Engineer: What are we designing against, and where does the binder start? The target is a DUF3168 domain-containing protein from Dyadobacter, and the sequence may cover only one domain of it.

Target sequence: MITRAFIQKLLATSFVTSLVGSRIYPNVIKENATLPAVYVFADGMEDESCYDPESTKNGSVEIGVYAGSYAEASNVMSAIRLSLDKFSGVVSGVGIVIMSGQEVTDGFDEKLKAHIKVVEYSALAEAR
Starting binder, a 68-residue minibinder: NNNNPGGVSAEEVERMLRVIEPRLSKEQVARIRRALGEGDALRALILFLQYFEELPESDQEEVIYLAQ

Analyst: The binder's helices sit against two target stretches, one around Phe15 and Ser18, the other running from Ser74 to Phe87. Binder Val8, Met16 and Leu45 pack on the target's Phe15, and Val8 also makes a backbone hydrogen bond to Ser18. Farther along, Phe48, Phe52 and Ile64 cover Leu82, while Leu49 packs on Asn75, Ser78 and Ala79. Polar contacts frame this greasy middle: Glu12 with Ser14, Gln60 with Arg81, and Gln68 with the backbone of Asp85. All of this is computed, not measured: the structures are models, and every effect I report rests on a structure prediction model's interface score.

Engineer: The first edit is phenylalanine 52 to glutamate, in helix 3. What happens?

Analyst: This mutant is predicted to bind far worse, so the template stays as it is. Phe52 packs on the target's Ser78 and Leu82, but with Glu52 the model settles on no reliable placement. A likely reason is that glutamate brings a negative charge to a spot where an aromatic ring was covering a greasy leucine.

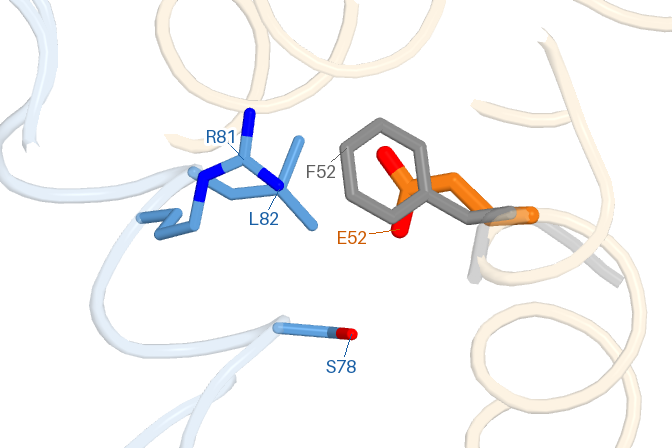
Phenylalanine 52 to glutamate, laid onto the earlier design's pose, with the old side chain gray, the new one orange, and target residues Ser78, Arg81 and Leu82 blue. Here and below, any dashes link polar atoms that lie close in one sampled model; a bond that most other predictions lack is treated as absent in the text.

Engineer: Next come three edits together: methionine 16 to phenylalanine, leucine 42 to serine and phenylalanine 48 to tyrosine. Does the set help?

Analyst: No, it is far inferior by the score, and the template is unchanged. In the template, Met16 packs on the target's Phe15, Phe48 packs on Leu82, and Leu42 only grazes Ser18 and Leu19. The mutant has no dependable pose, so there are no new contacts to compare, and the loss can't be assigned to any one edit.

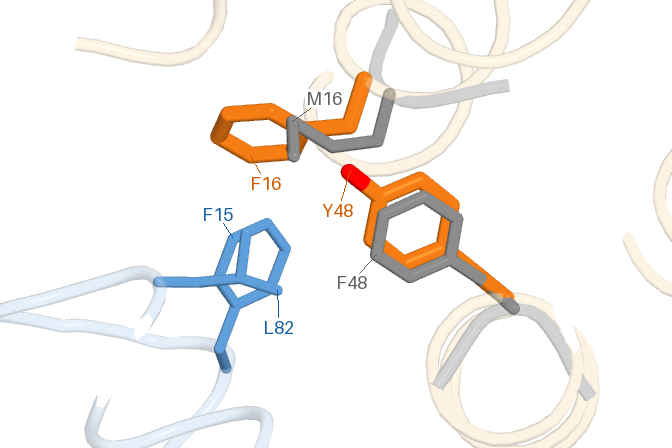
Methionine 16 to phenylalanine and phenylalanine 48 to tyrosine, near the target's Phe15 and Leu82.

Engineer: Leucine 42 to methionine, then, as a single edit?

Analyst: Its predicted affinity is essentially level with the template's, which is kept. Met42 packs on the target's Ser18 and Leu19, where Leu42 has only light contact. Both side chains are nonpolar and similar in size, which may be why the extra touching earns so little.

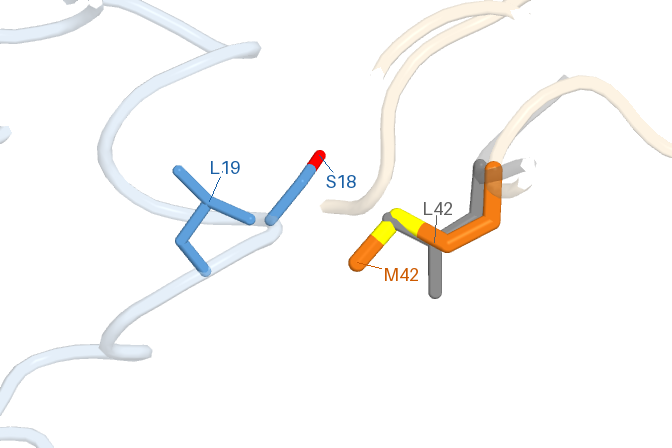
Leucine 42 to methionine, beside the target's Ser18 and Leu19.

Engineer: And methionine 16 to leucine, in helix 1?

Analyst: This one is expected to enhance affinity, so leucine 16 enters the template. The contact is the same by name, since both side chains pack on the target's Phe15. Both are nonpolar and suit that ring, but the contacts don't show why leucine comes out ahead.

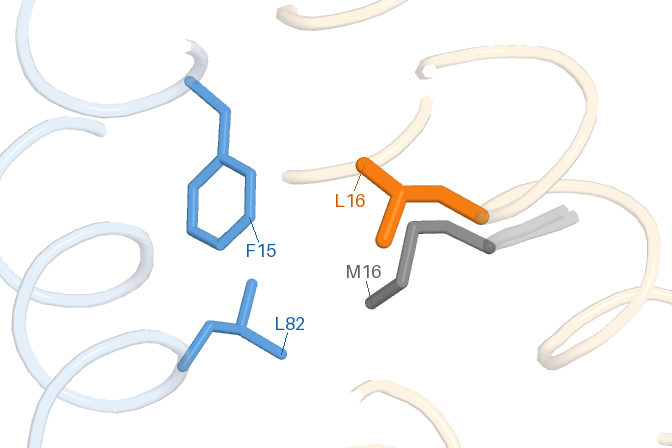
Methionine 16 to leucine, with the target's Phe15 and Leu82.

Engineer: Now a pair: glutamine 50 to leucine and glutamine 68 to leucine. Better or worse?

Analyst: Much less likely to bind, by the model; the template holds. Gln50 merely brushes the target's Asn75, whereas the Gln68 side chain hydrogen-bonds to the backbone of Asp85. Leucine can't make that bond, which may contribute, but the mutant's pose is unreliable and the two edits aren't separated.

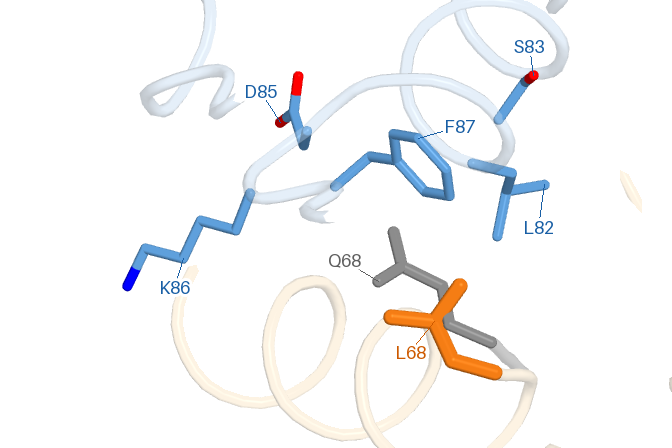
Glutamine 68 to leucine, laid onto the earlier design's pose, with the target's Leu82, Ser83, Asp85, Lys86 and Phe87.

Engineer: What about glycine 7 to methionine together with leucine 45 to valine?

Analyst: A large predicted loss, and neither edit is kept. Leu45 packs on the target's Phe15 and Leu19; Val45 only skims Phe15 and Ser18. Met7 stays near Ser14 but makes no real contact. Valine is smaller than leucine and probably fills less of the space beside Phe15, though the methionine may share the blame.

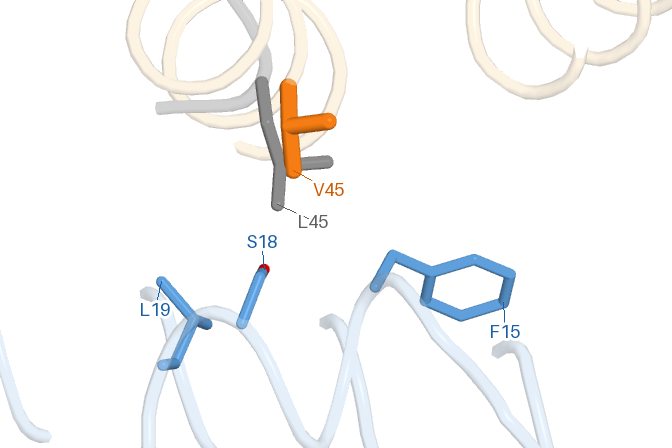
Leucine 45 to valine, near the target's Phe15, Ser18 and Leu19.

Engineer: Valine 19 to isoleucine with alanine 67 to valine?

Analyst: The pair is superior by the score, and both edits join the template. Position 19 has no lasting target contact before or after. Ala67 just grazes the target's Leu82, while Val67 packs on both Phe15 and Leu82, plausibly because it offers more nonpolar surface. Neighboring Gln68 also gains side-chain hydrogen bonds to the backbone of Leu82 and Ser83, and packs on Phe87. The edits are tested only together, so the credit stays shared.

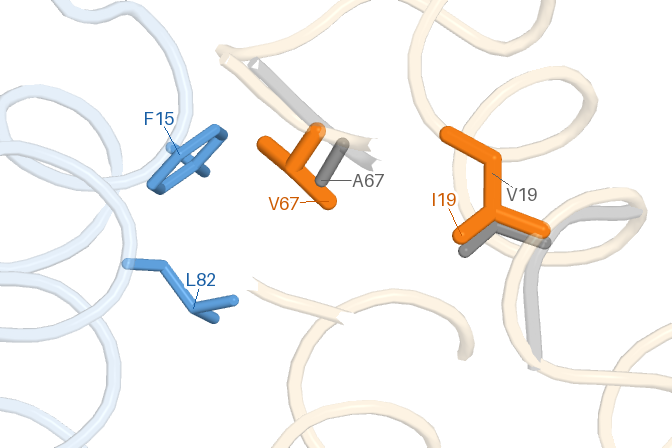
Alanine 67 to valine and valine 19 to isoleucine, with the target's Phe15 and Leu82.

Engineer: Glycine 6 to alanine, in the loop before helix 1?

Analyst: No real change is predicted, and the template keeps its glycine. Either residue lies close to the target's Thr17 without a firm contact. The edit adds just one methyl group, so a small effect is unsurprising.

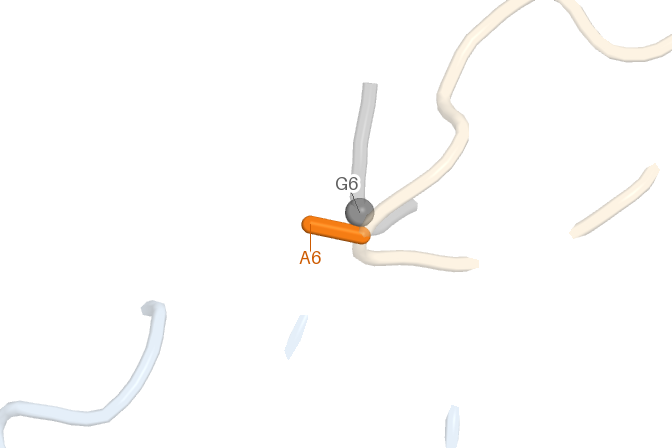
Glycine 6 to alanine, with no target residue close enough to be drawn.

Engineer: Leucine 16 to isoleucine, paired with valine 63 to phenylalanine?

Analyst: This mutant is predicted to bind far worse, and the template stands. Leu16 packs on the target's Phe15 and Val63 lightly touches Leu82, but the mutant gives no trustworthy pose. Both new side chains are nonpolar, so polarity isn't the problem. The contacts don't reveal what is, or which edit matters more.

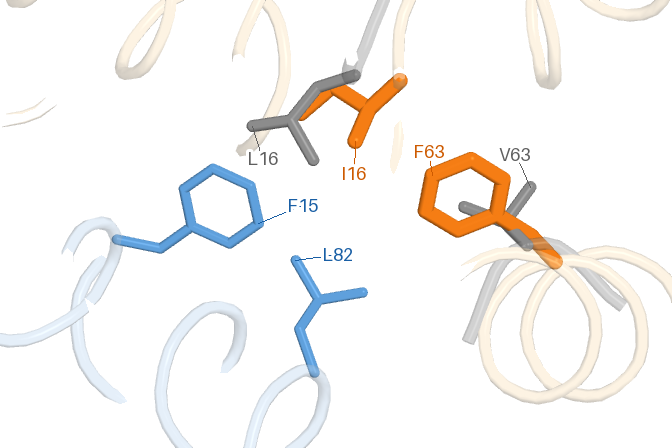
Leucine 16 to isoleucine and valine 63 to phenylalanine, with the target's Phe15 and Leu82.

Engineer: Leucine 45 to valine again, now with glutamine 68 to tyrosine?

Analyst: Affinity is expected to drop sharply, so both edits are dropped. In the template, Leu45 packs on the target's Phe15, and the Gln68 side chain hydrogen-bonds to the backbone of Leu82, Ser83 and Asp85 while packing on Phe87. The mutant's placement is too uncertain to say which of these survive. Losing glutamine's amide may hurt, but valine 45 is a suspect too.

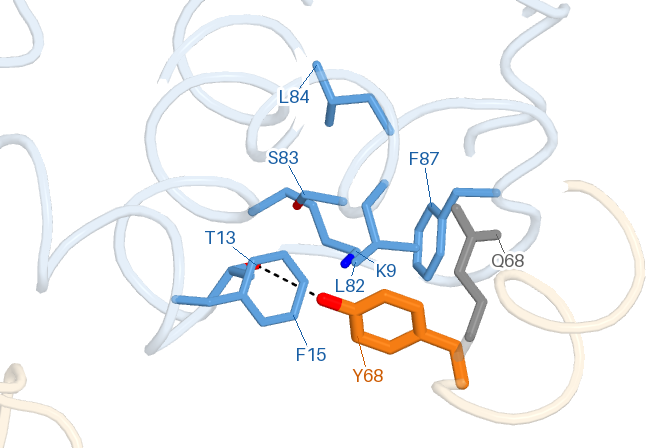
Glutamine 68 to tyrosine, with the target's Leu82, Ser83, Leu84 and Phe87 among the residues drawn.

Engineer: Leucine 42 to arginine?

Analyst: It scores about even with the template, which doesn't change. Arg42 swaps light contact with the target's Ser18 and Leu19 for a side-chain hydrogen bond to the backbone of Ser18. Meanwhile, Val8 loses its own backbone hydrogen bond to Ser18. One polar contact replacing another could explain the near tie.

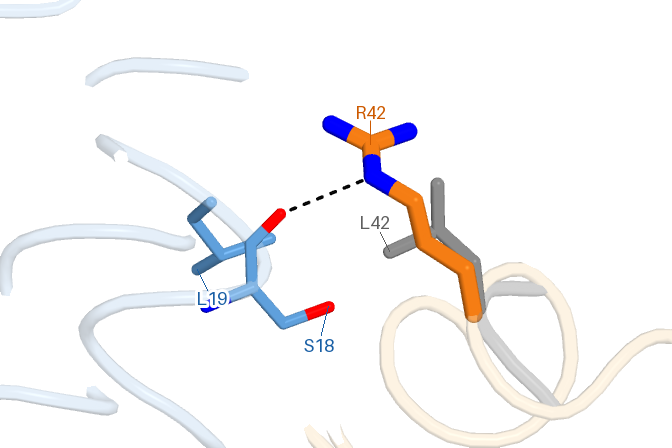
Leucine 42 to arginine, beside the target's Ser18 and Leu19.

Engineer: Three at once: leucine 16 back to methionine, glutamate 53 to glutamine and serine 58 to alanine?

Analyst: The trio is more likely to bind, by the model, and all three edits are carried forward. Met16 still packs on the target's Phe15, and position 58 has no steady contact either way. The visible change is at 53: Glu53 only grazes Ser74 and Ser78, while Gln53 packs on Ser74 and hydrogen-bonds to its backbone, as well as to Asn75 and Ser78. An uncharged amide probably suits this polar patch better, although Phe48 gives up its packing on Leu82. No single edit is isolated.

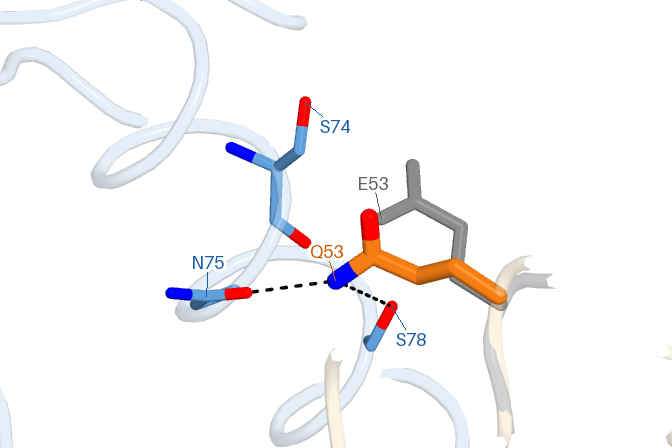
Glutamate 53 to glutamine, with the target's Ser74, Asn75 and Ser78.

Engineer: Glycine 7 to serine, phenylalanine 52 to arginine and isoleucine 64 to glutamate?

Analyst: Far inferior by the score; the template remains. Phe52 packs on the target's Ser78 and Leu82, and Ile64 on Arg81, Leu82 and Asp85. The mutant has no convincing pose. Two charged side chains replacing nonpolar ones around Leu82 are a likely cause, though the edits aren't tested apart here.

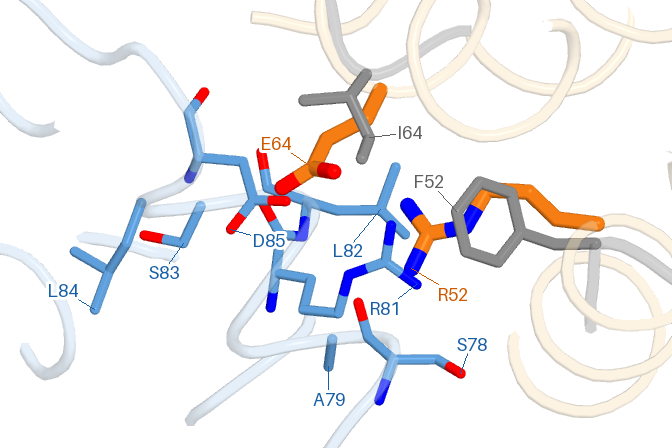
Isoleucine 64 to glutamate and phenylalanine 52 to arginine, laid onto the earlier design's pose, with the target's Ser78, Arg81, Leu82 and Asp85 among the residues drawn.

Engineer: Glycine 7 to lysine alone?

Analyst: Predicted binding is practically unchanged, and glycine stays. Gly7 sits near the target's Ser14, Thr17 and Ser18, and Lys7 stays near the two serines without a firm contact. The long side chain seems to find no partner, which fits the flat result.

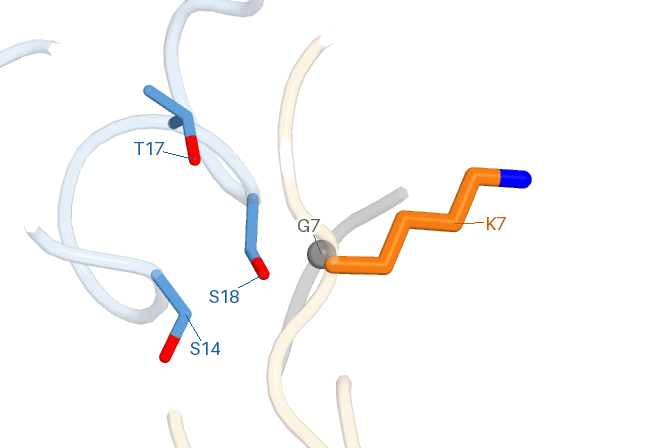
Glycine 7 to lysine, near the target's Ser14, Thr17 and Ser18.

Engineer: Glycine 7 to serine, with phenylalanine 48 and phenylalanine 52 both to tryptophan?

Analyst: A predicted loss, plain but short of the heaviest ones, so the template is retained. Trp48 does pack on the target's Leu82, which Phe48 only grazes, and Trp52 keeps the contacts with Ser78 and Leu82. However, Gln60 loses its hydrogen bond to Arg81, and Ile64 its packing there. The bulkier rings may disturb these neighbors.

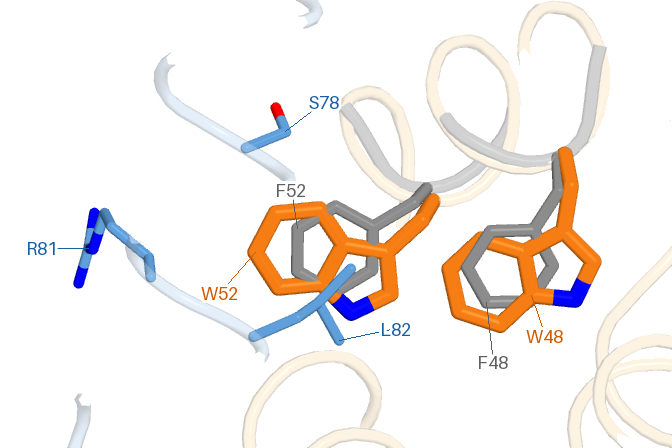
Phenylalanine 52 to tryptophan and phenylalanine 48 to tryptophan, with the target's Ser78, Arg81 and Leu82.

Engineer: Glutamine 50 to leucine with glutamine 68 to arginine?

Analyst: Affinity is expected to fall heavily, and neither edit is accepted. Arg68 still hydrogen-bonds through its side chain to the target's backbone, at Leu82, Asp85 and Lys86, and packs on Phe87. Leu50 only brushes Asn75, as Gln50 does. Elsewhere, Gln53 loses its hydrogen bonds to Ser74 and Ser78, and Gln60 its bond to Arg81. Those losses fit the drop, but don't show which edit causes them.

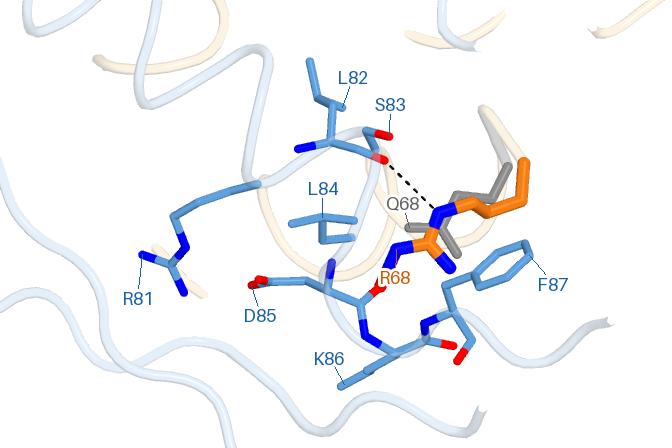
Glutamine 68 to arginine, with the target's Leu82, Asp85, Lys86 and Phe87 among the residues drawn.

Engineer: So which design is best overall?

Analyst: The template left by the methionine 16, glutamine 53 and alanine 58 mutant. It differs from the start by isoleucine 19, glutamine 53, alanine 58 and valine 67, with position 16 back at methionine. It is predicted to bind far better than the start, in a confidently modelled pose.

Final binder: NNNNPGGVSAEEVERMLRIIEPRLSKEQVARIRRALGEGDALRALILFLQYFQELPEADQEEVIYLVQ

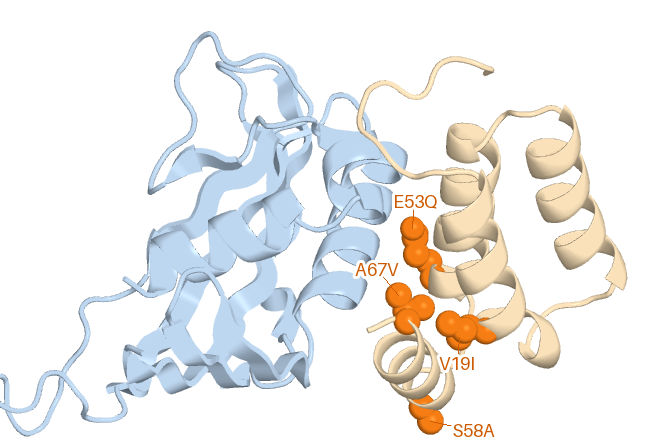
The whole final complex, target pale blue and binder pale orange, with side chains that differ from the start as orange spheres.

Engineer: What does this target want from a binder?

Analyst: The predictions favor a nonpolar core with polar contacts at its edges. Against the target's Phe15, they favor methionine or leucine at 16 and leucine at 45; valine 45 appears only in losing pairs. Around Leu82, they favor phenylalanine at 52, isoleucine at 64 and probably valine at 67. Glutamate at 52 fails on its own, so charge there is best avoided, and paired tryptophans at 48 and 52 bring no gain.

At the edges, glutamine at 53 appears to suit Ser74, Asn75 and Ser78, and glutamine at 68 reaches the backbone from Leu82 to Asp85. Every replacement tried at 68 loses, but always alongside another edit. Leucine at 50 is also suspect, having been in two losing pairs. Positions 6, 7 and 42 look more forgiving: alanine 6, lysine 7, and methionine or arginine 42 each change little alone. Whether any of these designs really binds remains unknown.